Interviewer: The target is a pyridoxamine 5'-phosphate oxidase N-terminal domain-containing protein. What surface does our 64-residue minibinder cover?

Target: MATYPVNPRDPDPAYLDFWRERHLCTLTTLRPDGTPHVVPVGVTYDPEAGLARVITNKSSTKVANVLAAAGPEGARAAVCQVDGRRWATLEGRACVRTEPARIAEAERRYAERYTREPSPNPSRVVIEIELTSAMGRG

Starting binder: MIKFLSKEELLELWKSFDSAEEFYQFAVKQANELFKKGNPEDQDDLDAIENALEAAYIAKRLSQ

Computed backbone of the complex, before any changes:
């Protein structure tokens, strides 16, 4: 049984498999007034890069929250998925990436996890969360 | 497929309504249609629903 906490760059196989299964997640970001904004999102987890990725629209509230909170260490963010007794949370510092290569990589990983090719969307960006902790059990 | 409207586009659309309550009802109706017809595993559909509900929230606050 996986324990708390999990090393985000070296998860055990069950934890990693849970993130490969198709599950929608929540994304928590902080509004400028410090209150939480929580919405459902697709997530892909990359332990080798130490990242979680969320593709989204550049004009969304979640993007605005990340941009407004950006400082030297980035904006705080967390993603979580729950399936009965299994749950997993990834936490870290978020930034918004607009580089086409980073968006394409995020789209490819999204398509693999969710078995769904994202439609072309010129407003798409990626929120990259540089992971600082992971927890839960897969 | 429902086009995602930015906050700026929603604010311009608001100007065409007679009241914040009418805009709120419009935004809620949009979110309900997206929820009924959308795919919950499509990130664009999730973003569109989020945007419509944020617009409704903004309209509600400004009407107070």
């Amino acid at each position: 049984m996986a324990t708390y906490p999990v090393n985000p760059r070296d998860p055990d196989p069950a934890y990693l498999d849970f993130w490969r299964e198709r599950h929608l997640c929540t994304l928590t970001t902080l509004r400028p007034d410090g209150t939480p904004h929580v919405v459902p999102v697709g997530v892909t987890y990359d332990p080798e890069a130490g990242l979680a990725r969320v593709i989204t629209n550049k004009s969304s509230t979640k993007v605005a929250n990340v941009l407004a909170a950006a400082g030297p260490e980035g904006a705080r963010a967390a993603v979580c998925q729950v399936d009965g007794r299994r749950w997993a949370t990834l936490e870290g510092r978020a930034c918004v990436r607009t580089e086409p290569a980073r968006i394409a990589e995020a789209e490819r990983r999204y398509a693999e996890r969710y078995t769904r090719e994202p439609s072309p969307n010129p407003s798409r960006v990626v929120i990259e969360i540089e992971l600082t902790s992971a927890m839960g059990r897969g | 497929m429902i086009k995602f409207l930015s906050k700026e586009e929603l604010l311009e659309l608001w100007k065409s309504f007679d009241s914040a309550e009418e805009f709120y009802q419009f935004a809620v109706k949009q979110a309900n249609e997206l929820f009924k017809k959308g795919n919950p595993e499509d990130q664009d559909d999730l973003d569109a629903i989020e945007n419509a509900l944020e617009a409704a929230y903004i309209a509600k606050r400004l009407s107070q």

Designer: It covers strands bearing His37, Val39 and Ile55, with neighbouring loops and helices presenting Lys62, Tyr110 and Arg116. The binder uses its third helix, the preceding loop and Phe4. All structures and outcomes here are computed, so experiments could disagree.

Interviewer: Taking the starting binder as the reference, does binding survive Phe4 to Gln, Asn39 to Tyr and Glu54 to Tyr intact?

Designer: No, it is predicted to weaken. Phe4 originally rests against target Asn57 and Ser59, Glu54 meets target Thr61, and Asn39 grazes target Arg116. This design has no reliable placement, leaving the cause open.

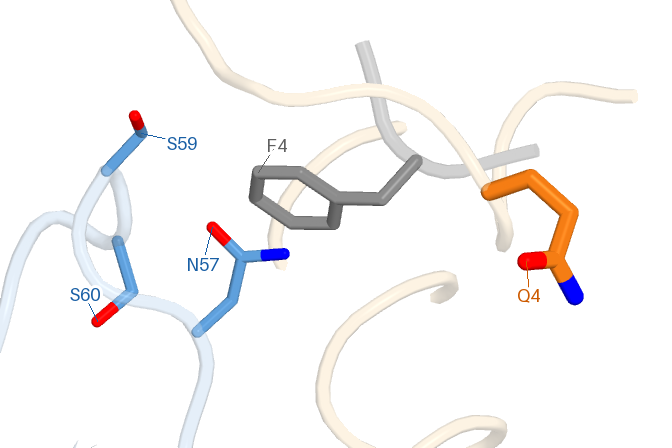
Phe4 to Gln near target Asn57, Ser59 and Ser60, with the old side chain gray, the new orange and target residues blue. These views use one predicted model apiece and draw its polar contacts as dashes; the text counts only contacts that most of the models share.

Interviewer: What happens if we go with Tyr57 to Arg?

Designer: Predicted binding improves, making this the reference. On helix 3, Tyr57 has no lasting target contact, whereas arginine lies against target Arg31. Their charges match, but arginines can stack, which may offset repulsion. Binder Glu50 also gains a hydrogen bond to target His37.

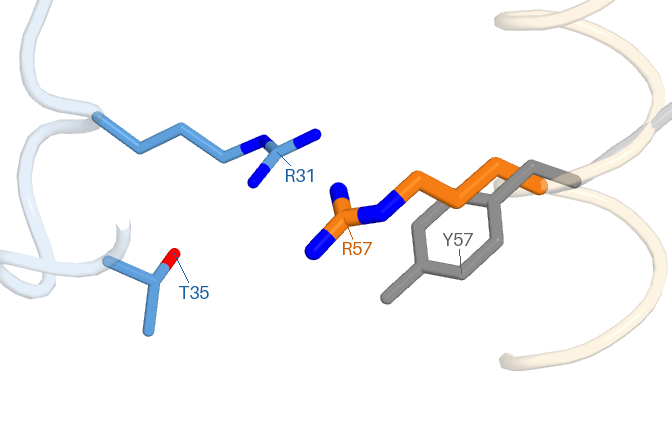
Tyr57 to Arg near target Arg31 and Thr35.

Interviewer: Is a design with Phe4 to Tyr, Ser16 to Gly and Gln43 to Pro worth pursuing?

Designer: No, it is expected to bind worse. Tyr4 keeps the old contacts, and position 16 stays off the interface. Pro43 still touches target Ile55 and Tyr110, but loses glutamine's contact with Val41 and hydrogen bonds to Gly42 and Tyr110, a plausible cost.

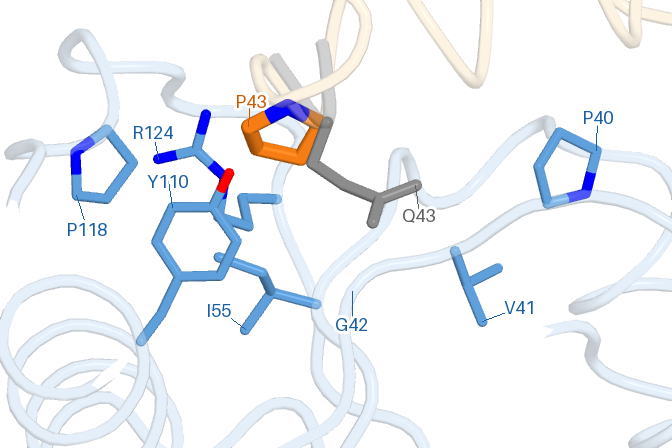
Gln43 to Pro near target Val41, Gly42, Ile55 and Tyr110.

Interviewer: Will Phe4 to Tyr with Glu50 to Asp engage the target more strongly?

Designer: No, less strongly, by prediction. Tyr4 only skims target Asn57 and Ser59. The shorter Asp50 keeps its hydrogen bond to target His37 and salt bridge to Lys62, but no longer reaches the backbone of Thr61 and Lys62. Either edit could be responsible.

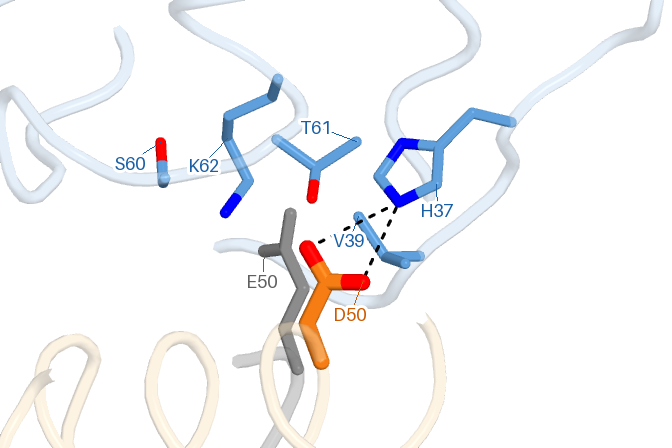
Glu50 to Asp near target His37, Val39, Thr61 and Lys62.

Interviewer: Does binding hold up under Phe4 to Tyr, Gln43 to Pro and Glu50 to Asp?

Designer: No, modelled binding falls sharply. Pro43 and Asp50 shed the same hydrogen bonds as before, and Tyr4 leaves target Asn57. The losses may add up.

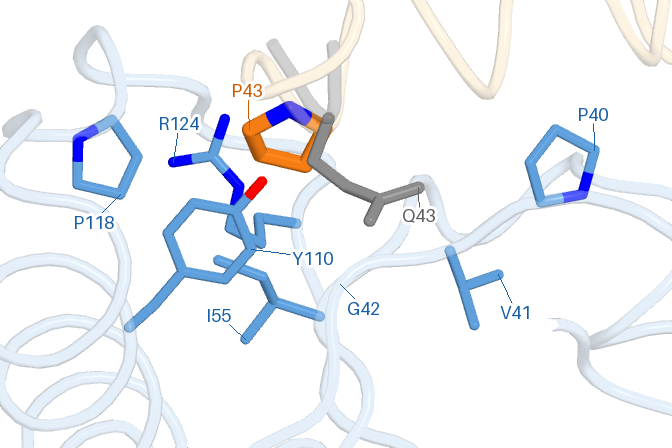
Gln43 to Pro near target Gly42, Ile55 and Tyr110.

Interviewer: What happens with Asn39 to Asp and Asp47 to Asn?

Designer: Predicted binding gets much weaker, with no dependable pose. In the reference, Asp47 on helix 3 hydrogen bonds to target Thr56 and Asn57 and pairs with Lys62. Neutral asparagine cannot make that salt bridge, a possible explanation.

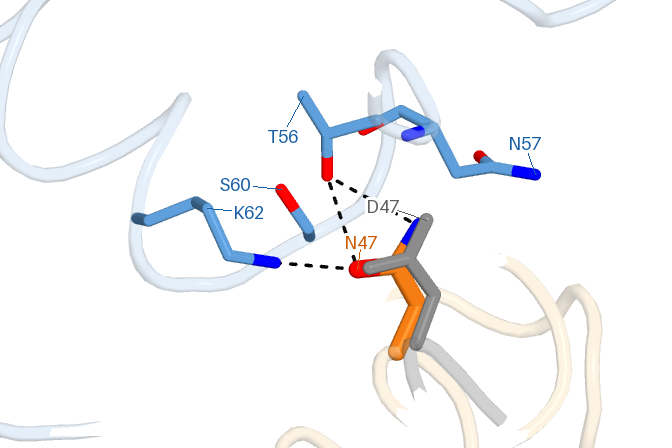
Asp47 to Asn near target Thr56, Asn57 and Lys62.

Interviewer: Is Pro40 to Ile, Gln43 to Val and Asp44 to Thr worth pursuing?

Designer: No, it is computed to bind far worse, and its placement is uncertain. Pro40 only brushes target Leu24, but Asp44 bonds to target Asn121 and Arg124. Threonine lacks that charge, valine lacks Gln43's amide, and both tend to suit helices poorly.

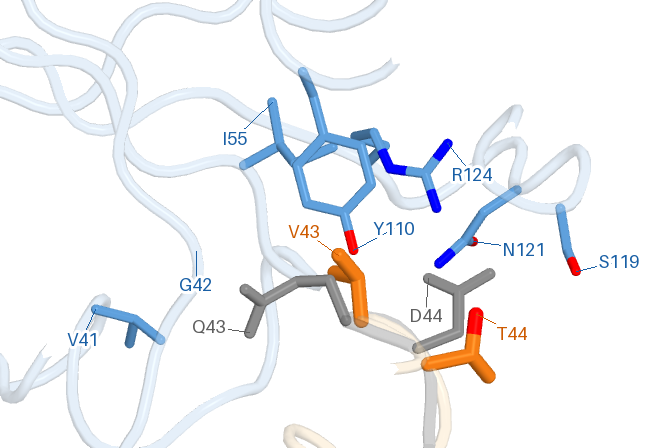
Gln43 to Val and Asp44 to Thr near target Gly42, Tyr110, Asn121 and Arg124.

Interviewer: Will Asn39 to Asp alone strengthen engagement?

Designer: No, predicted binding is about as strong, so the reference stays. This loop residue's glancing contact with target Arg116 becomes a salt bridge, while binder Glu50 loses its hydrogen bond to target His37. That points to Asp47 to Asn as the likelier problem in the earlier pair.

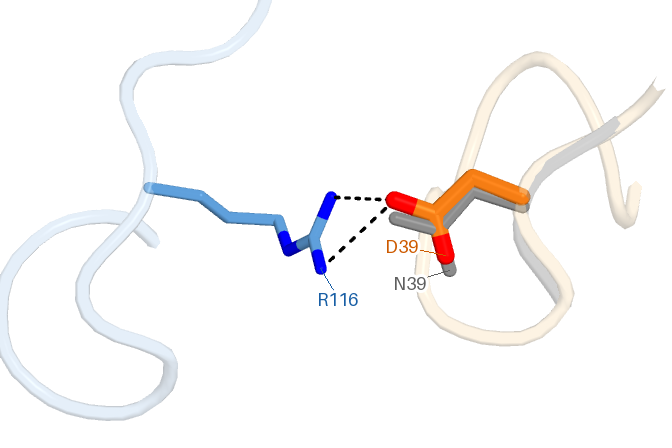
Asn39 to Asp near target Arg116.

Interviewer: Does binding survive Glu50 to Pro and Glu54 to Val?

Designer: No, it weakens greatly in the model, which cannot settle on a pose. Glu54 hardly meets target Thr61, but Glu50 engages target His37, Val39 and Lys62. Proline removes that acid and could kink helix 3.

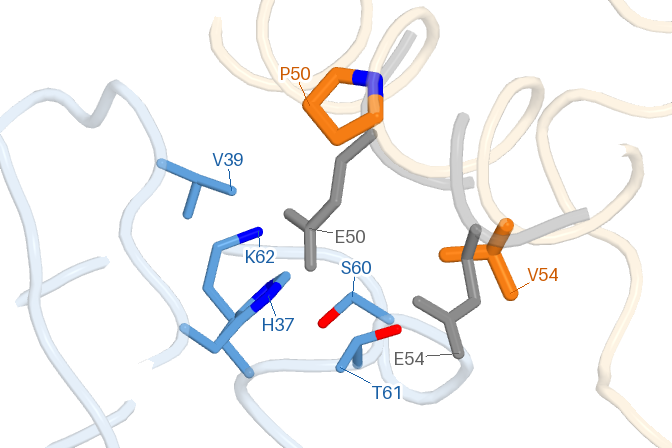
Glu50 to Pro and Glu54 to Val near target His37, Val39, Thr61 and Lys62.

Interviewer: What if we go with Phe4 to Lys, Asp44 to Thr and Leu46 to Glu?

Designer: Expected binding gets far weaker, without a trustworthy placement. The edits remove the ring beside target Asn57, the acid paired with target Arg124, and the hydrophobic side chain against target Pro40. Any could matter.

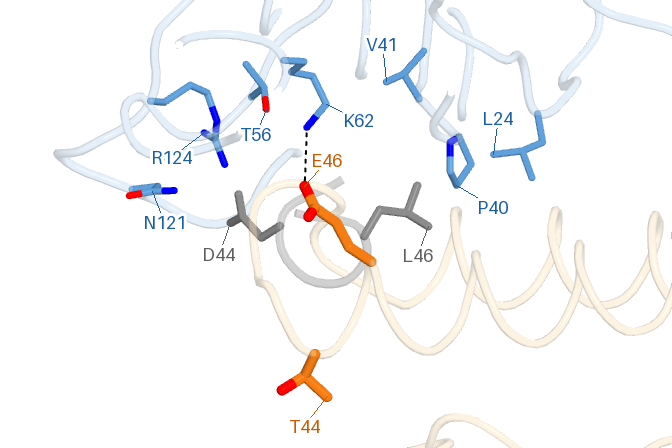
Leu46 to Glu and Asp44 to Thr near target Pro40, Asn121 and Arg124.

Interviewer: Is Leu10 to Tyr with Glu50 to Asp worth pursuing?

Designer: Yes, it is predicted to bind better and becomes the reference. Position 10, on helix 1, has no stable target contact either way. Asp50 keeps target His37, Val39 and Lys62, while binder Phe4 now also nestles against target Ser59 and Ser60, and binder Glu41's backbone bonds to target Arg116. The binder may sit differently, but neither edit alone can take credit.

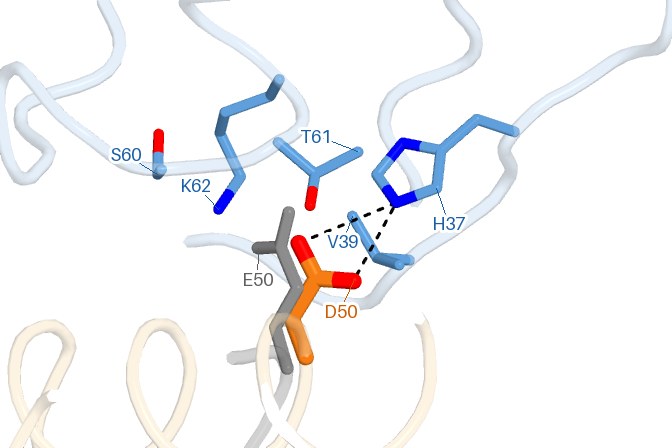
Glu50 to Asp near target His37, Val39 and Lys62.

Interviewer: Will Phe4 to Gln alone let the binder engage more strongly?

Designer: No, far less strongly in the prediction. The ring covers target Asn57, Ser59 and Ser60, whereas glutamine finds no lasting contact. Hydrogen bonds to target Tyr110 and Arg116 also disappear, suggesting the ring steadies the whole binder.

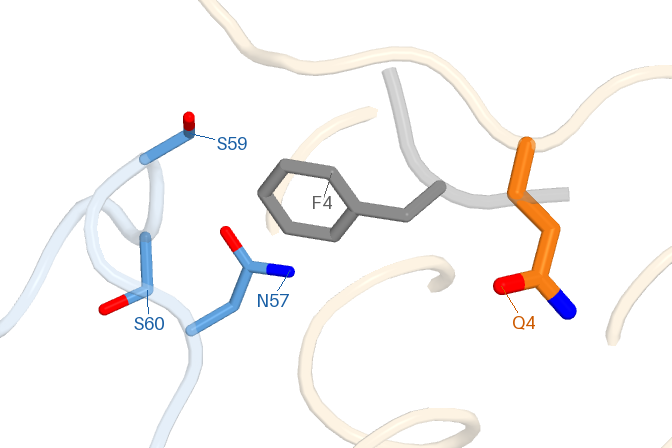
Phe4 to Gln near target Asn57, Ser59 and Ser60.

Interviewer: Does binding survive Phe4 to Tyr alone?

Designer: It weakens in the model. Tyrosine hydrogen bonds to target Asn57 and Ser59, but gives up Ser60, and binder Asp50 loses its salt bridge to target Lys62. Accommodating the hydroxyl may cost more than it returns.

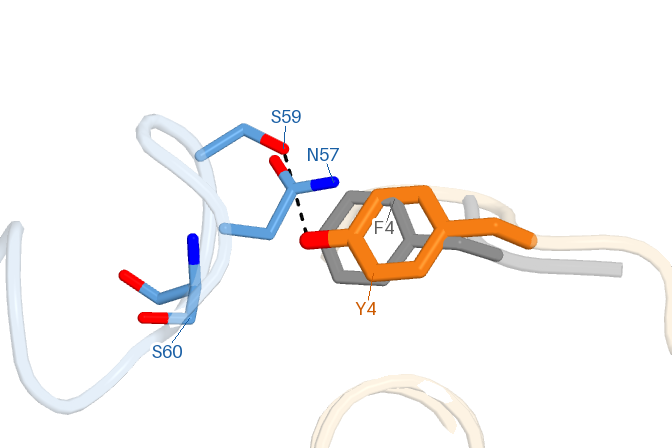
Phe4 to Tyr near target Asn57, Ser59 and Ser60.

Interviewer: What happens with Phe4 to Tyr, Asn39 to Asp and Ala52 to Ile?

Designer: Computed binding gets much weaker. Asp39 pairs with target Arg116, but Tyr4 loses its hold on the target and binder Asn51 loses a hydrogen bond to target Ser59. Position 52 makes no steady target contact, so any effect of its added bulk is probably indirect.

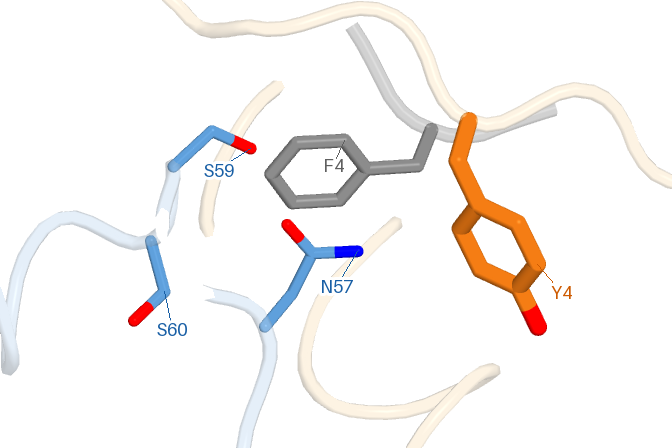
Phe4 to Tyr near target Asn57, Ser59 and Ser60.

Interviewer: Is Glu41 to Lys worth pursuing?

Designer: No, it is expected to bind far worse. This loop position keeps its backbone hydrogen bond to target Arg116 but loses the one to Tyr110, and binder Asp42 stops pairing with that arginine. A positive charge probably fits this basic patch poorly.

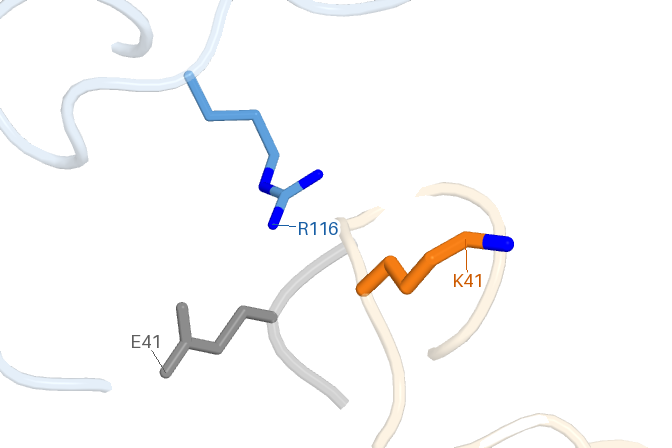
Glu41 to Lys near target Arg116.

Interviewer: Will Met1 to Gly, Lys7 to Ile and Asn39 to Asp strengthen engagement?

Designer: Yes, modelled binding is stronger, and this becomes the reference. Asp39 pairs with target Arg116, position 1 stays clear, and position 7 trades a faint contact with target Ser59 for one with Thr61. Asp39 alone made little difference earlier, so the contacts don't fully explain the gain.

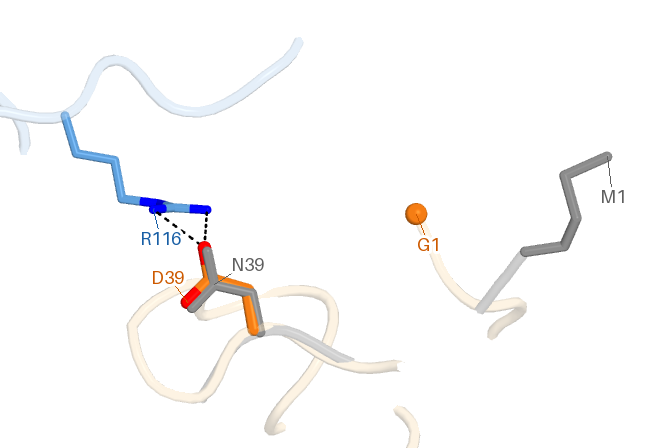
Asn39 to Asp and Met1 to Gly, with target Arg116.

Interviewer: Does binding survive Phe4 to His, Asp42 to Glu and Asn51 to Ser?

Designer: No, predicted binding drops steeply. Glu42 keeps the salt bridge to target Arg116 and adds a hydrogen bond to Ser119. But His4 loses the ring's contacts, and the shorter Ser51 loses asparagine's hydrogen bonds to target Ser59 and Thr61.

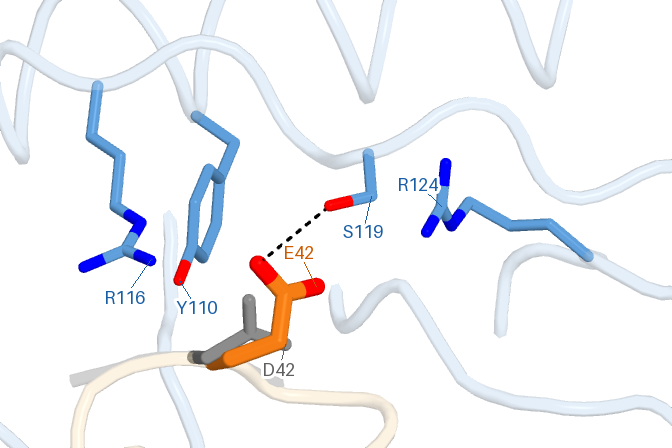
Asp42 to Glu near target Arg116 and Ser119.

Interviewer: Which design is best overall?

Designer: The one carrying Met1 to Gly, Lys7 to Ile, Leu10 to Tyr, Asn39 to Asp, Glu50 to Asp and Tyr57 to Arg. It is predicted to bind far better than the start, with a confidently modelled interface.

Its sequence: GIKFLSIEEYLELWKSFDSAEEFYQFAVKQANELFKKGDPEDQDDLDAIDNALEAARIAKRLSQ

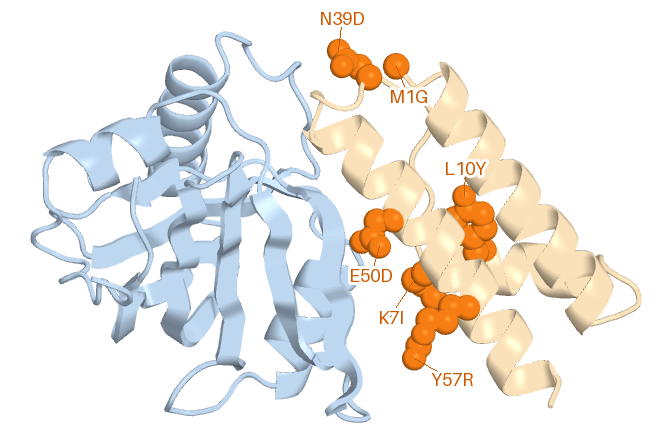
The final complex, with the target pale blue, the binder pale orange and changed side chains as orange spheres.

Interviewer: What does this target want from a binder?

Designer: The predictions favor acids facing its basic residues: binder Glu41 by target Arg22, Asp42 and optionally Asp39 by Arg116, Asp44 by Arg124, Asp47 and an acid at 50 by Lys62, and Glu54 by Arg31. Binder Arg57 is the exception, favored beside target Arg31 and hydrogen bonding to Thr35.

They also favor phenylalanine at 4, hydrogen-bonding amides at 43 and 51, and hydrophobic leucine at 46, though the last three were only changed alongside other edits. They argue against polar replacements for Phe4, even tyrosine, and against lysine at 41. Less directly, they warn against neutralizing Asp44 or Asp47, or putting proline at 43 or 50.